Student: The target is bacterial large ribosomal subunit protein bL21: MYAIVSIGGQQFKVEKERKIFVNRLKAKEGSTVDFDQVLMIDNDGEVKIGTPVIEGAKVTAKVLSHLKGDKVIVFKKKRRKGYRKKNGHRQYLSQIQIENIEG

The starting minibinder is: DIREMLKKIRALLQLLMRLLGDKDPELKKAIRDFDKNPEENPDKMIRALRRFLRKYPGDDDDDVITMVIEALIRMIKRYKKMLANQ

Backbone model:
Amino acid sequence: MYAIVSIGGQQFKVEKERKIFVNRLKAKEGSTVDFDQVLMIDNDGEVKIGTPVIEGAKVTAKVLSHLKGDKVIVFKKKRRKGYRKKNGHRQYLSQIQIENIEG
Amino acid sequence: DIREMLKKIRALLQLLMRLLGDKDPELKKAIRDFDKNPEENPDKMIRALRRFLRKYPGDDDDDVITMVIEALIRMIKRYKKMLANQ
């Protein structure tokens, strides 16, 4: 079972227990947040699709940490060596863990 | 029910249109053509979706556009079978 949810203007595939990085959230570390912009839920081939969102659906997640900076997030997101400057490409992210998908 | 399947296909095509943004006007045209007359050539829609996947292969399982397109192909194949059984 997975859902597609819009968080901070970006779309993410989410599954229960999965940890993802999203644009910095205002909620404090350790708190629980709900995301109601659920675009799609696929439950083993049973697809629900929003028009534009699935009413009554939500994704619940726990904020694990807030991150500032470059290479801490995922080593694969490192800027290419030899790029002139990385100024203005700082990413303020939050790591969240998906607890529940309702809908 | 064939009408419910078509409603789901159309909703998912609209989601794909949002995800594509300005990317690949050829696919967006194919989506609009399918929406006008979905019974005429569902195979053409499937071919356009597969062409897009070959042109823009995703990195892994986290590619939202790839997942939407794969679901669409599955659903349109089912819709095509329903049309044949009418």

Tutor: Every structure and outcome here comes from computation, with nothing measured in an assay.

Student: The binder's L19 rests against target Q11, and its D61 backbone hydrogen-bonds to target K13. Would L19N/D61Y change binding?

Tutor: Yes, predicted binding is far weaker, so the start remains our reference. No reliable bound arrangement emerges. Polar asparagine may replace leucine's packing poorly, or tyrosine may disturb the loop.

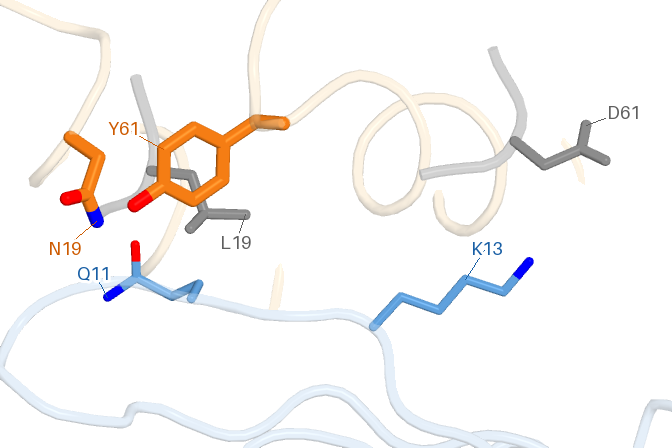
L19N/D61Y is overlaid on the earlier pose near target Q11 and K13, with old side chains gray, new ones orange and target residues blue. Dashes in these pictures mark polar contacts in a single prediction; a bond that most other predictions lack is treated as absent in the text.

Student: Binder K8 grazes target V47 and I49, while binder R18 hydrogen-bonds to the backbone of target P52. Is K8F/R18Y likely to strengthen binding?

Tutor: No, it probably weakens it. The binder's placement becomes uncertain. Rigid rings may fit poorly where flexible chains lay, but either substitution could be responsible.

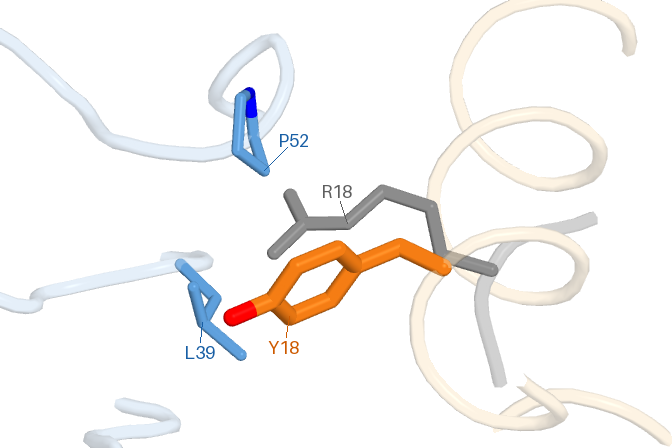
R18Y is shown with target L39 and P52.

Student: Binder L19 meets target Q11, and binder V64 sits against target I4, Q11 and F12. Which binds more tightly, L19W/V64I or the reference?

Tutor: The reference, by a wide predicted margin. The variant has no dependable pose. Both side chains grow, so crowding around target Q11 is plausible.

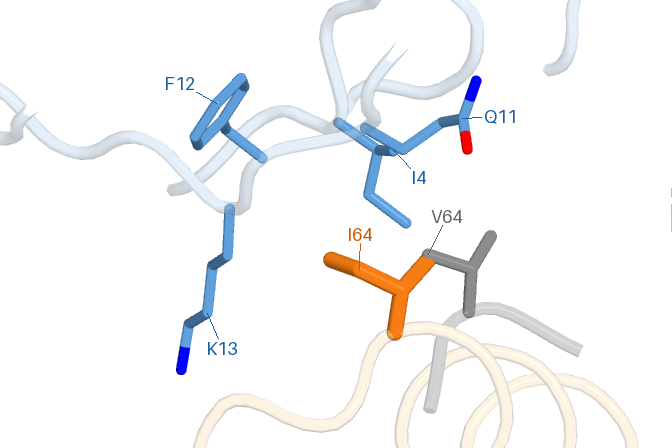
V64I is shown with target I4, Q11, F12 and K13.

Student: A71, on the binder's fourth helix, only brushes target M40. Would A71V bind any differently?

Tutor: Yes, more strongly in the prediction, and it becomes the reference. Valine lightly touches target Y2 and V47. Its two extra methyl groups may fill a little hydrophobic space, though the contacts are faint.

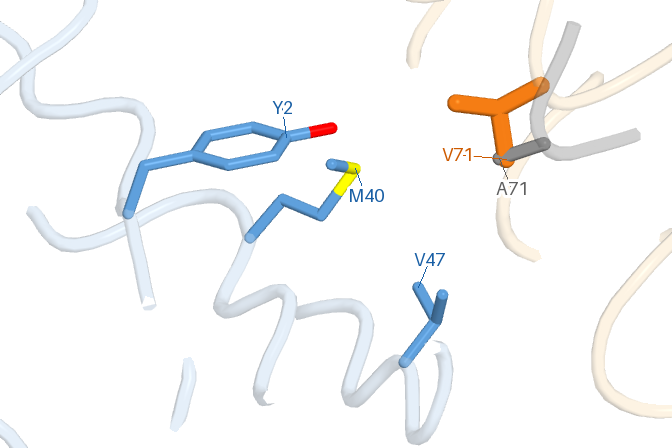
A71V is shown with target Y2, M40 and V47.

Student: Is L19M/D59T likely to help? Binder L19 lies against target Q11, and D59, in a binder loop, skims target K76.

Tutor: No, it probably weakens binding. Methionine still meets Q11, but threonine has no stable contact, and binder R18 loses its hydrogen bond to target P52. Leucine's shape or aspartate's charge may matter.

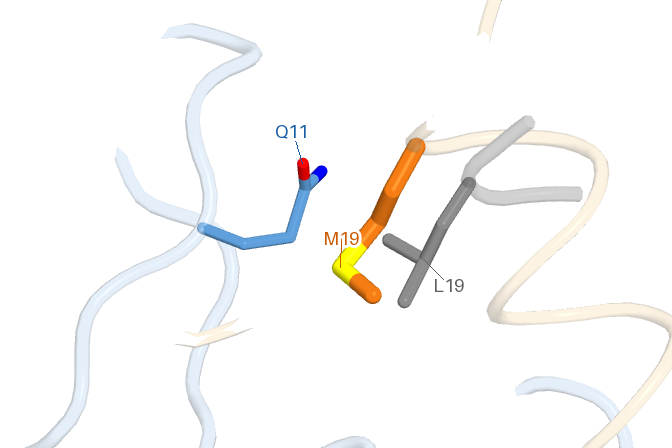
L19M is shown with target Q11.

Student: Binder K8 and L12 now both lean on target I49, and binder V68 grazes target I4. How does K8S/L12M/V68I compare with the reference?

Tutor: The reference is predicted to bind far more tightly. Serine scarcely reaches I49, although methionine touches target M40 and I49, and isoleucine settles against I4. Perhaps lost packing at position 8 or extra bulk outweighs the added contacts.

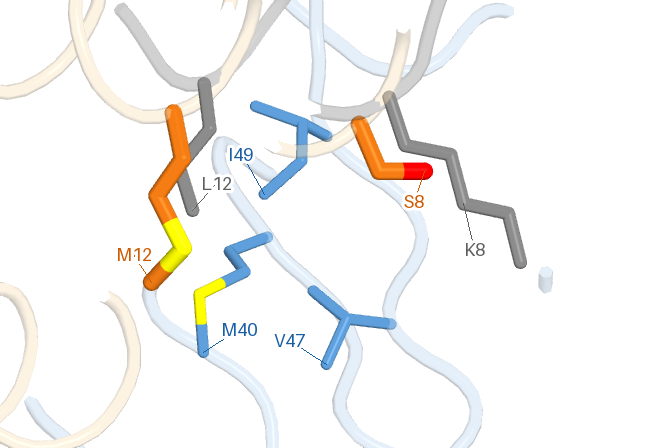
K8S and L12M are shown with target M40, V47 and I49.

Student: Would L12F/M67D/V68Y alter binding? Binder L12 contacts target I49, M67 spans target Y2, I4 and K13, and V68 brushes target I4.

Tutor: Yes, it is expected to bind far more weakly, with no convincing pose. Two large rings and a charge arrive at a mostly hydrophobic surface, and any of them could disrupt it.

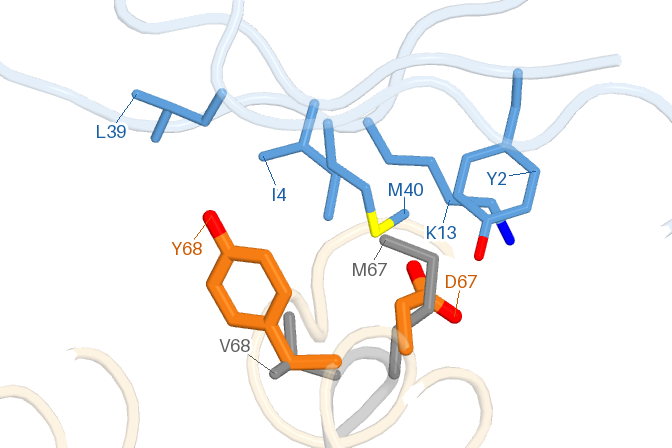
M67D and V68Y are shown with target Y2, I4, K13, L39 and M40.

Student: Binder A11 touches target I49, while binder R18 lies against target P52 and hydrogen-bonds to its backbone. Is A11Q/R18D likely to strengthen binding?

Tutor: No, it is probably neutral, so the reference stays. Glutamine reaches target I49 and T51, while aspartate loses contact. Either the P52 interaction contributes little or glutamine compensates.

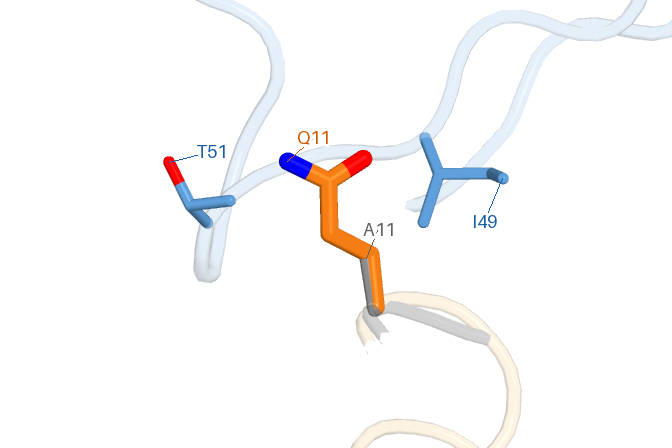
A11Q is shown with target I49 and T51, with the old binder overlaid on the new pose.

Student: Binder M5 has no lasting target contact, and M67 covers target Y2, I4 and K13. Which binds more tightly, M5V/M67A or the reference?

Tutor: The variant, by prediction, and it is carried forward. V5 makes no contact, and A67 keeps only Y2. Binder V71 now packs against target M40 and V47, and the binder's D61 backbone bonds to target K13, although binder R18 loses its hydrogen bond. A smaller residue 67 may let the helix seat better, but M5V could contribute.

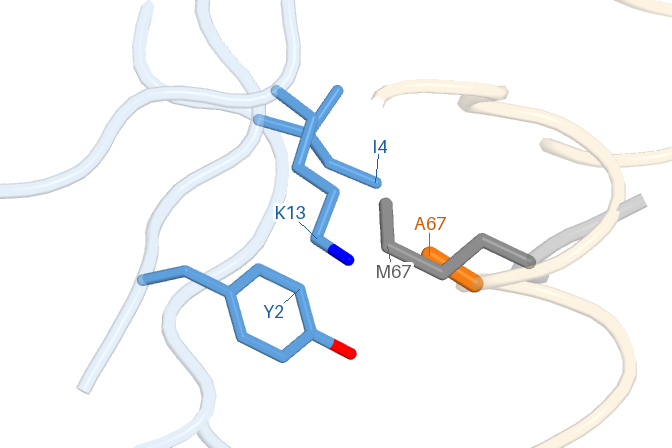
M67A is shown with target Y2, I4 and K13.

Student: Binder R18 now just skims target P52, and A67 rests on target Y2. Would R18V/A67Y bind differently?

Tutor: Yes, more weakly in the model. Valine makes no stable contact. Tyrosine touches target I4, K13, M40 and D42, hydrogen-bonding to D42, but binder V71 loses its packing on target V47. The ring may prop the helix away, though R18V is not excluded.

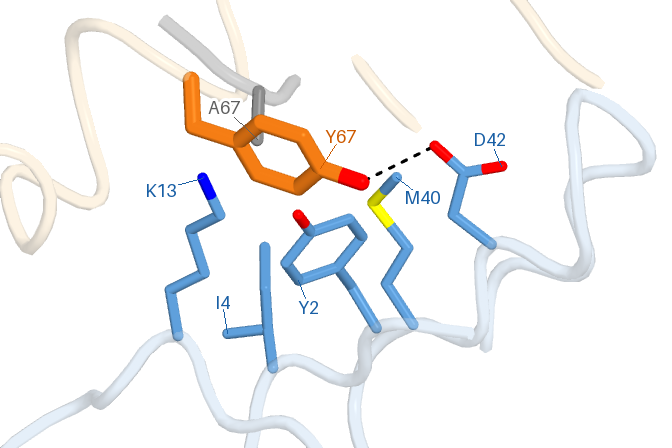
A67Y is shown with target Y2, I4, K13, M40 and D42.

Student: Is L15T/A67N likely to improve binding? Binder L15 sits on target L39, and A67 on target Y2.

Tutor: No, it probably weakens it. Threonine hardly reaches L39, while asparagine contacts and hydrogen-bonds to target K13. Binder L12 gains target M40, but binder K8 loses its packing on target I49. The new polar bond may not repay the lost hydrophobic contact.

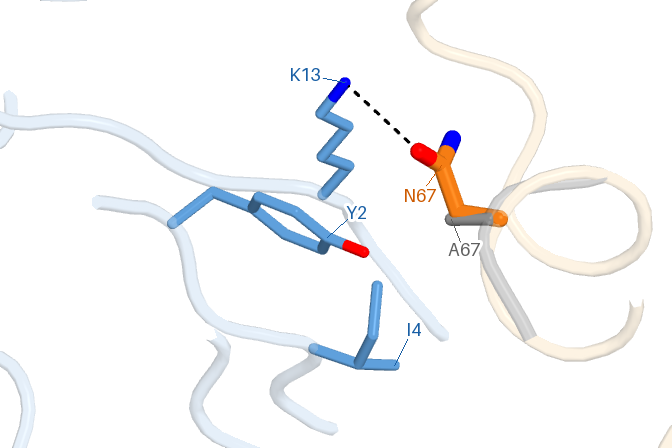
A67N is shown with target Y2, I4 and K13.

Student: Binder K8 lies against target I49, and K28, in the second helix, has no steady target partner. Which binds more tightly, K8T/K28V or the reference?

Tutor: The variant is predicted to, and becomes the reference. Threonine keeps the I49 contact, and V28 makes none. Binder L12 gains target M40, and binder L15 gains I49. Threonine may let the first helix settle closer while offering a methyl group that serine lacks, though K28V might act indirectly.

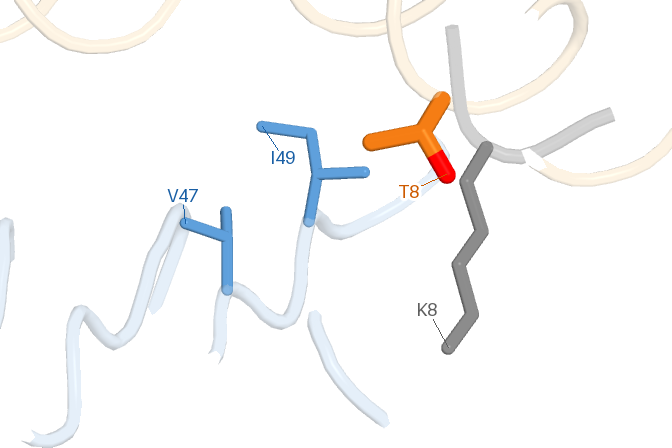
K8T is shown with target V47 and I49.

Student: Would D1S/L12G/A48Q change binding? Binder L12 packs against target M40 and I49, while binder D1 and A48 have no stable contacts.

Tutor: Yes, computed binding is stronger, and this is the new reference. G12 only grazes I49, and S1 and Q48 make no contacts, but binder V68 now packs against M40. Removing leucine may make room for that, although the three substitutions are not separated.

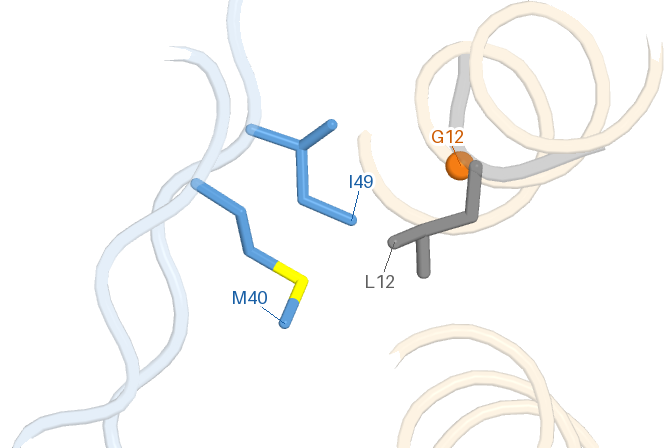
L12G is shown with target M40 and I49.

Student: N41, in a binder loop, has no lasting target contact. Is N41Y likely to strengthen binding?

Tutor: No, it is probably neutral. Tyrosine also finds no partner, presumably because this loop lies away from the interface.

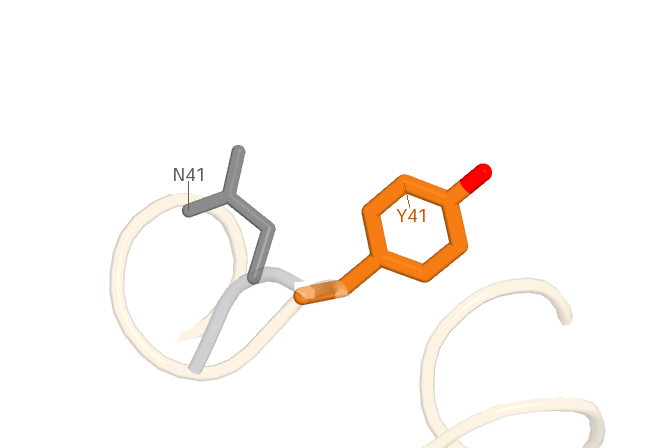
N41Y is shown, with no target residue near enough to draw.

Student: Binder D63, another loop residue, also lacks a steady contact. Which binds more tightly, D63E or the reference?

Tutor: Neither; they look equivalent in the prediction. The longer glutamate touches target K13 and forms a salt bridge with target R18. However, binder D62 loses its bridge to that arginine, and binder D61 its backbone bond to K13. The gains and losses seem to cancel.

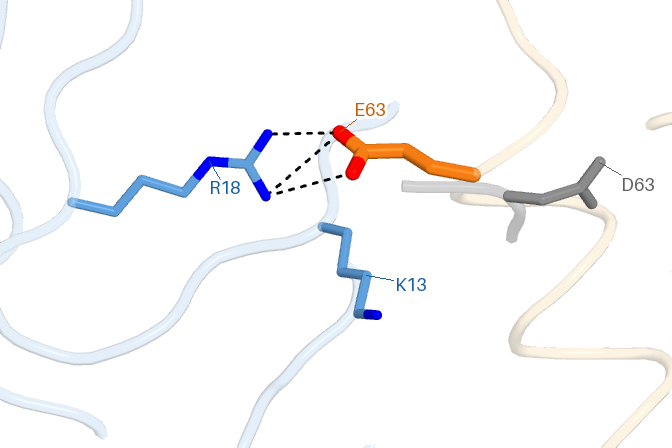
D63E is shown with target K13 and R18.

Student: Binder L6 and P42, in the first and third helices, make no stable target contacts. Would L6A/P42A bind differently?

Tutor: No, essentially no differently in the model. Neither alanine engages the target, which probably explains the tolerance.

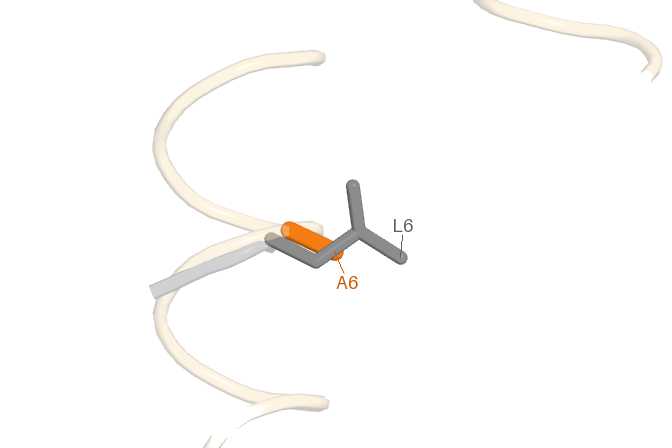
L6A is shown, with no target residue within drawing range.

Student: Binder D22, E26 and D63 all lack steady target partners. Is D22G/E26R/D63E likely to strengthen binding?

Tutor: No, it is probably neutral. G22 and R26 make no contacts. E63 again engages target K13 and R18 while the bonds from binder D61 and D62 disappear, apparently the same even trade.

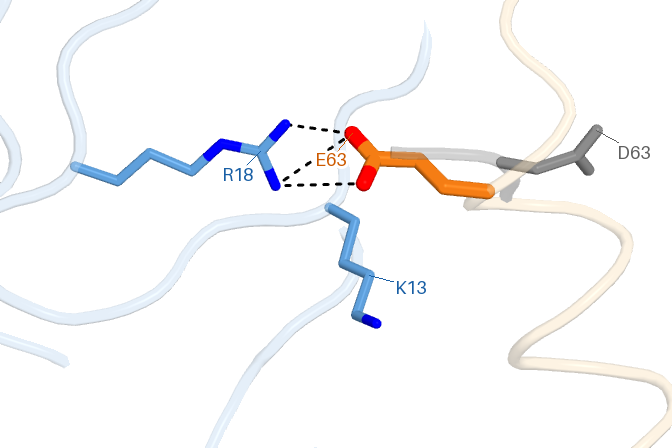
D63E is shown beside target K13 and R18.

Student: Which design is best overall?

Tutor: The reference carrying D1S/M5V/K8T/L12G/K28V/A48Q/M67A/A71V, with a confidently modelled interface and far stronger predicted binding than the start: SIREVLKTIRAGLQLLMRLLGDKDPELVKAIRDFDKNPEENPDKMIRQLRRFLRKYPGDDDDDVITAVIEVLIRMIKRYKKMLANQ

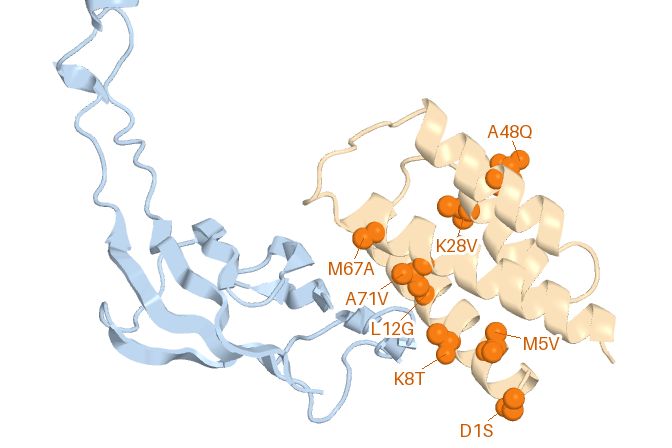
The final complex is shown with the target pale blue, the binder pale orange and side chains that differ from the start as orange spheres.

Student: What does this target want from a binder?

Tutor: The predictions favor compact, mostly hydrophobic side chains laid across its strands. On the binder's first helix, T8, A11 and L15 surround target I49, L15 also covers target L39, and L19 meets target Q11. On the fourth, V64 fits against target I4, Q11 and F12, A67 against target Y2 and K13, V68 against target M40, and V71 against M40 and target V47. Valine over alanine at 71 is the only gain isolated to one substitution. Very small residues at 12 and 67 appear in improved designs, perhaps by making room for their neighbors.

Polar contacts complete the interface: the binder's D61 backbone bonds to target K13, binder D62 pairs with target R18, and binder R74 with target D42. Binder R18 touches target P52 but seems replaceable.

The predictions disfavor designs with aromatic rings at binder positions 8, 12, 19, 67 or 68, polar replacements at 15 or 67, or changes to L19, though all of these come with other substitutions. Extra contacts seem to offer little when they displace existing ones.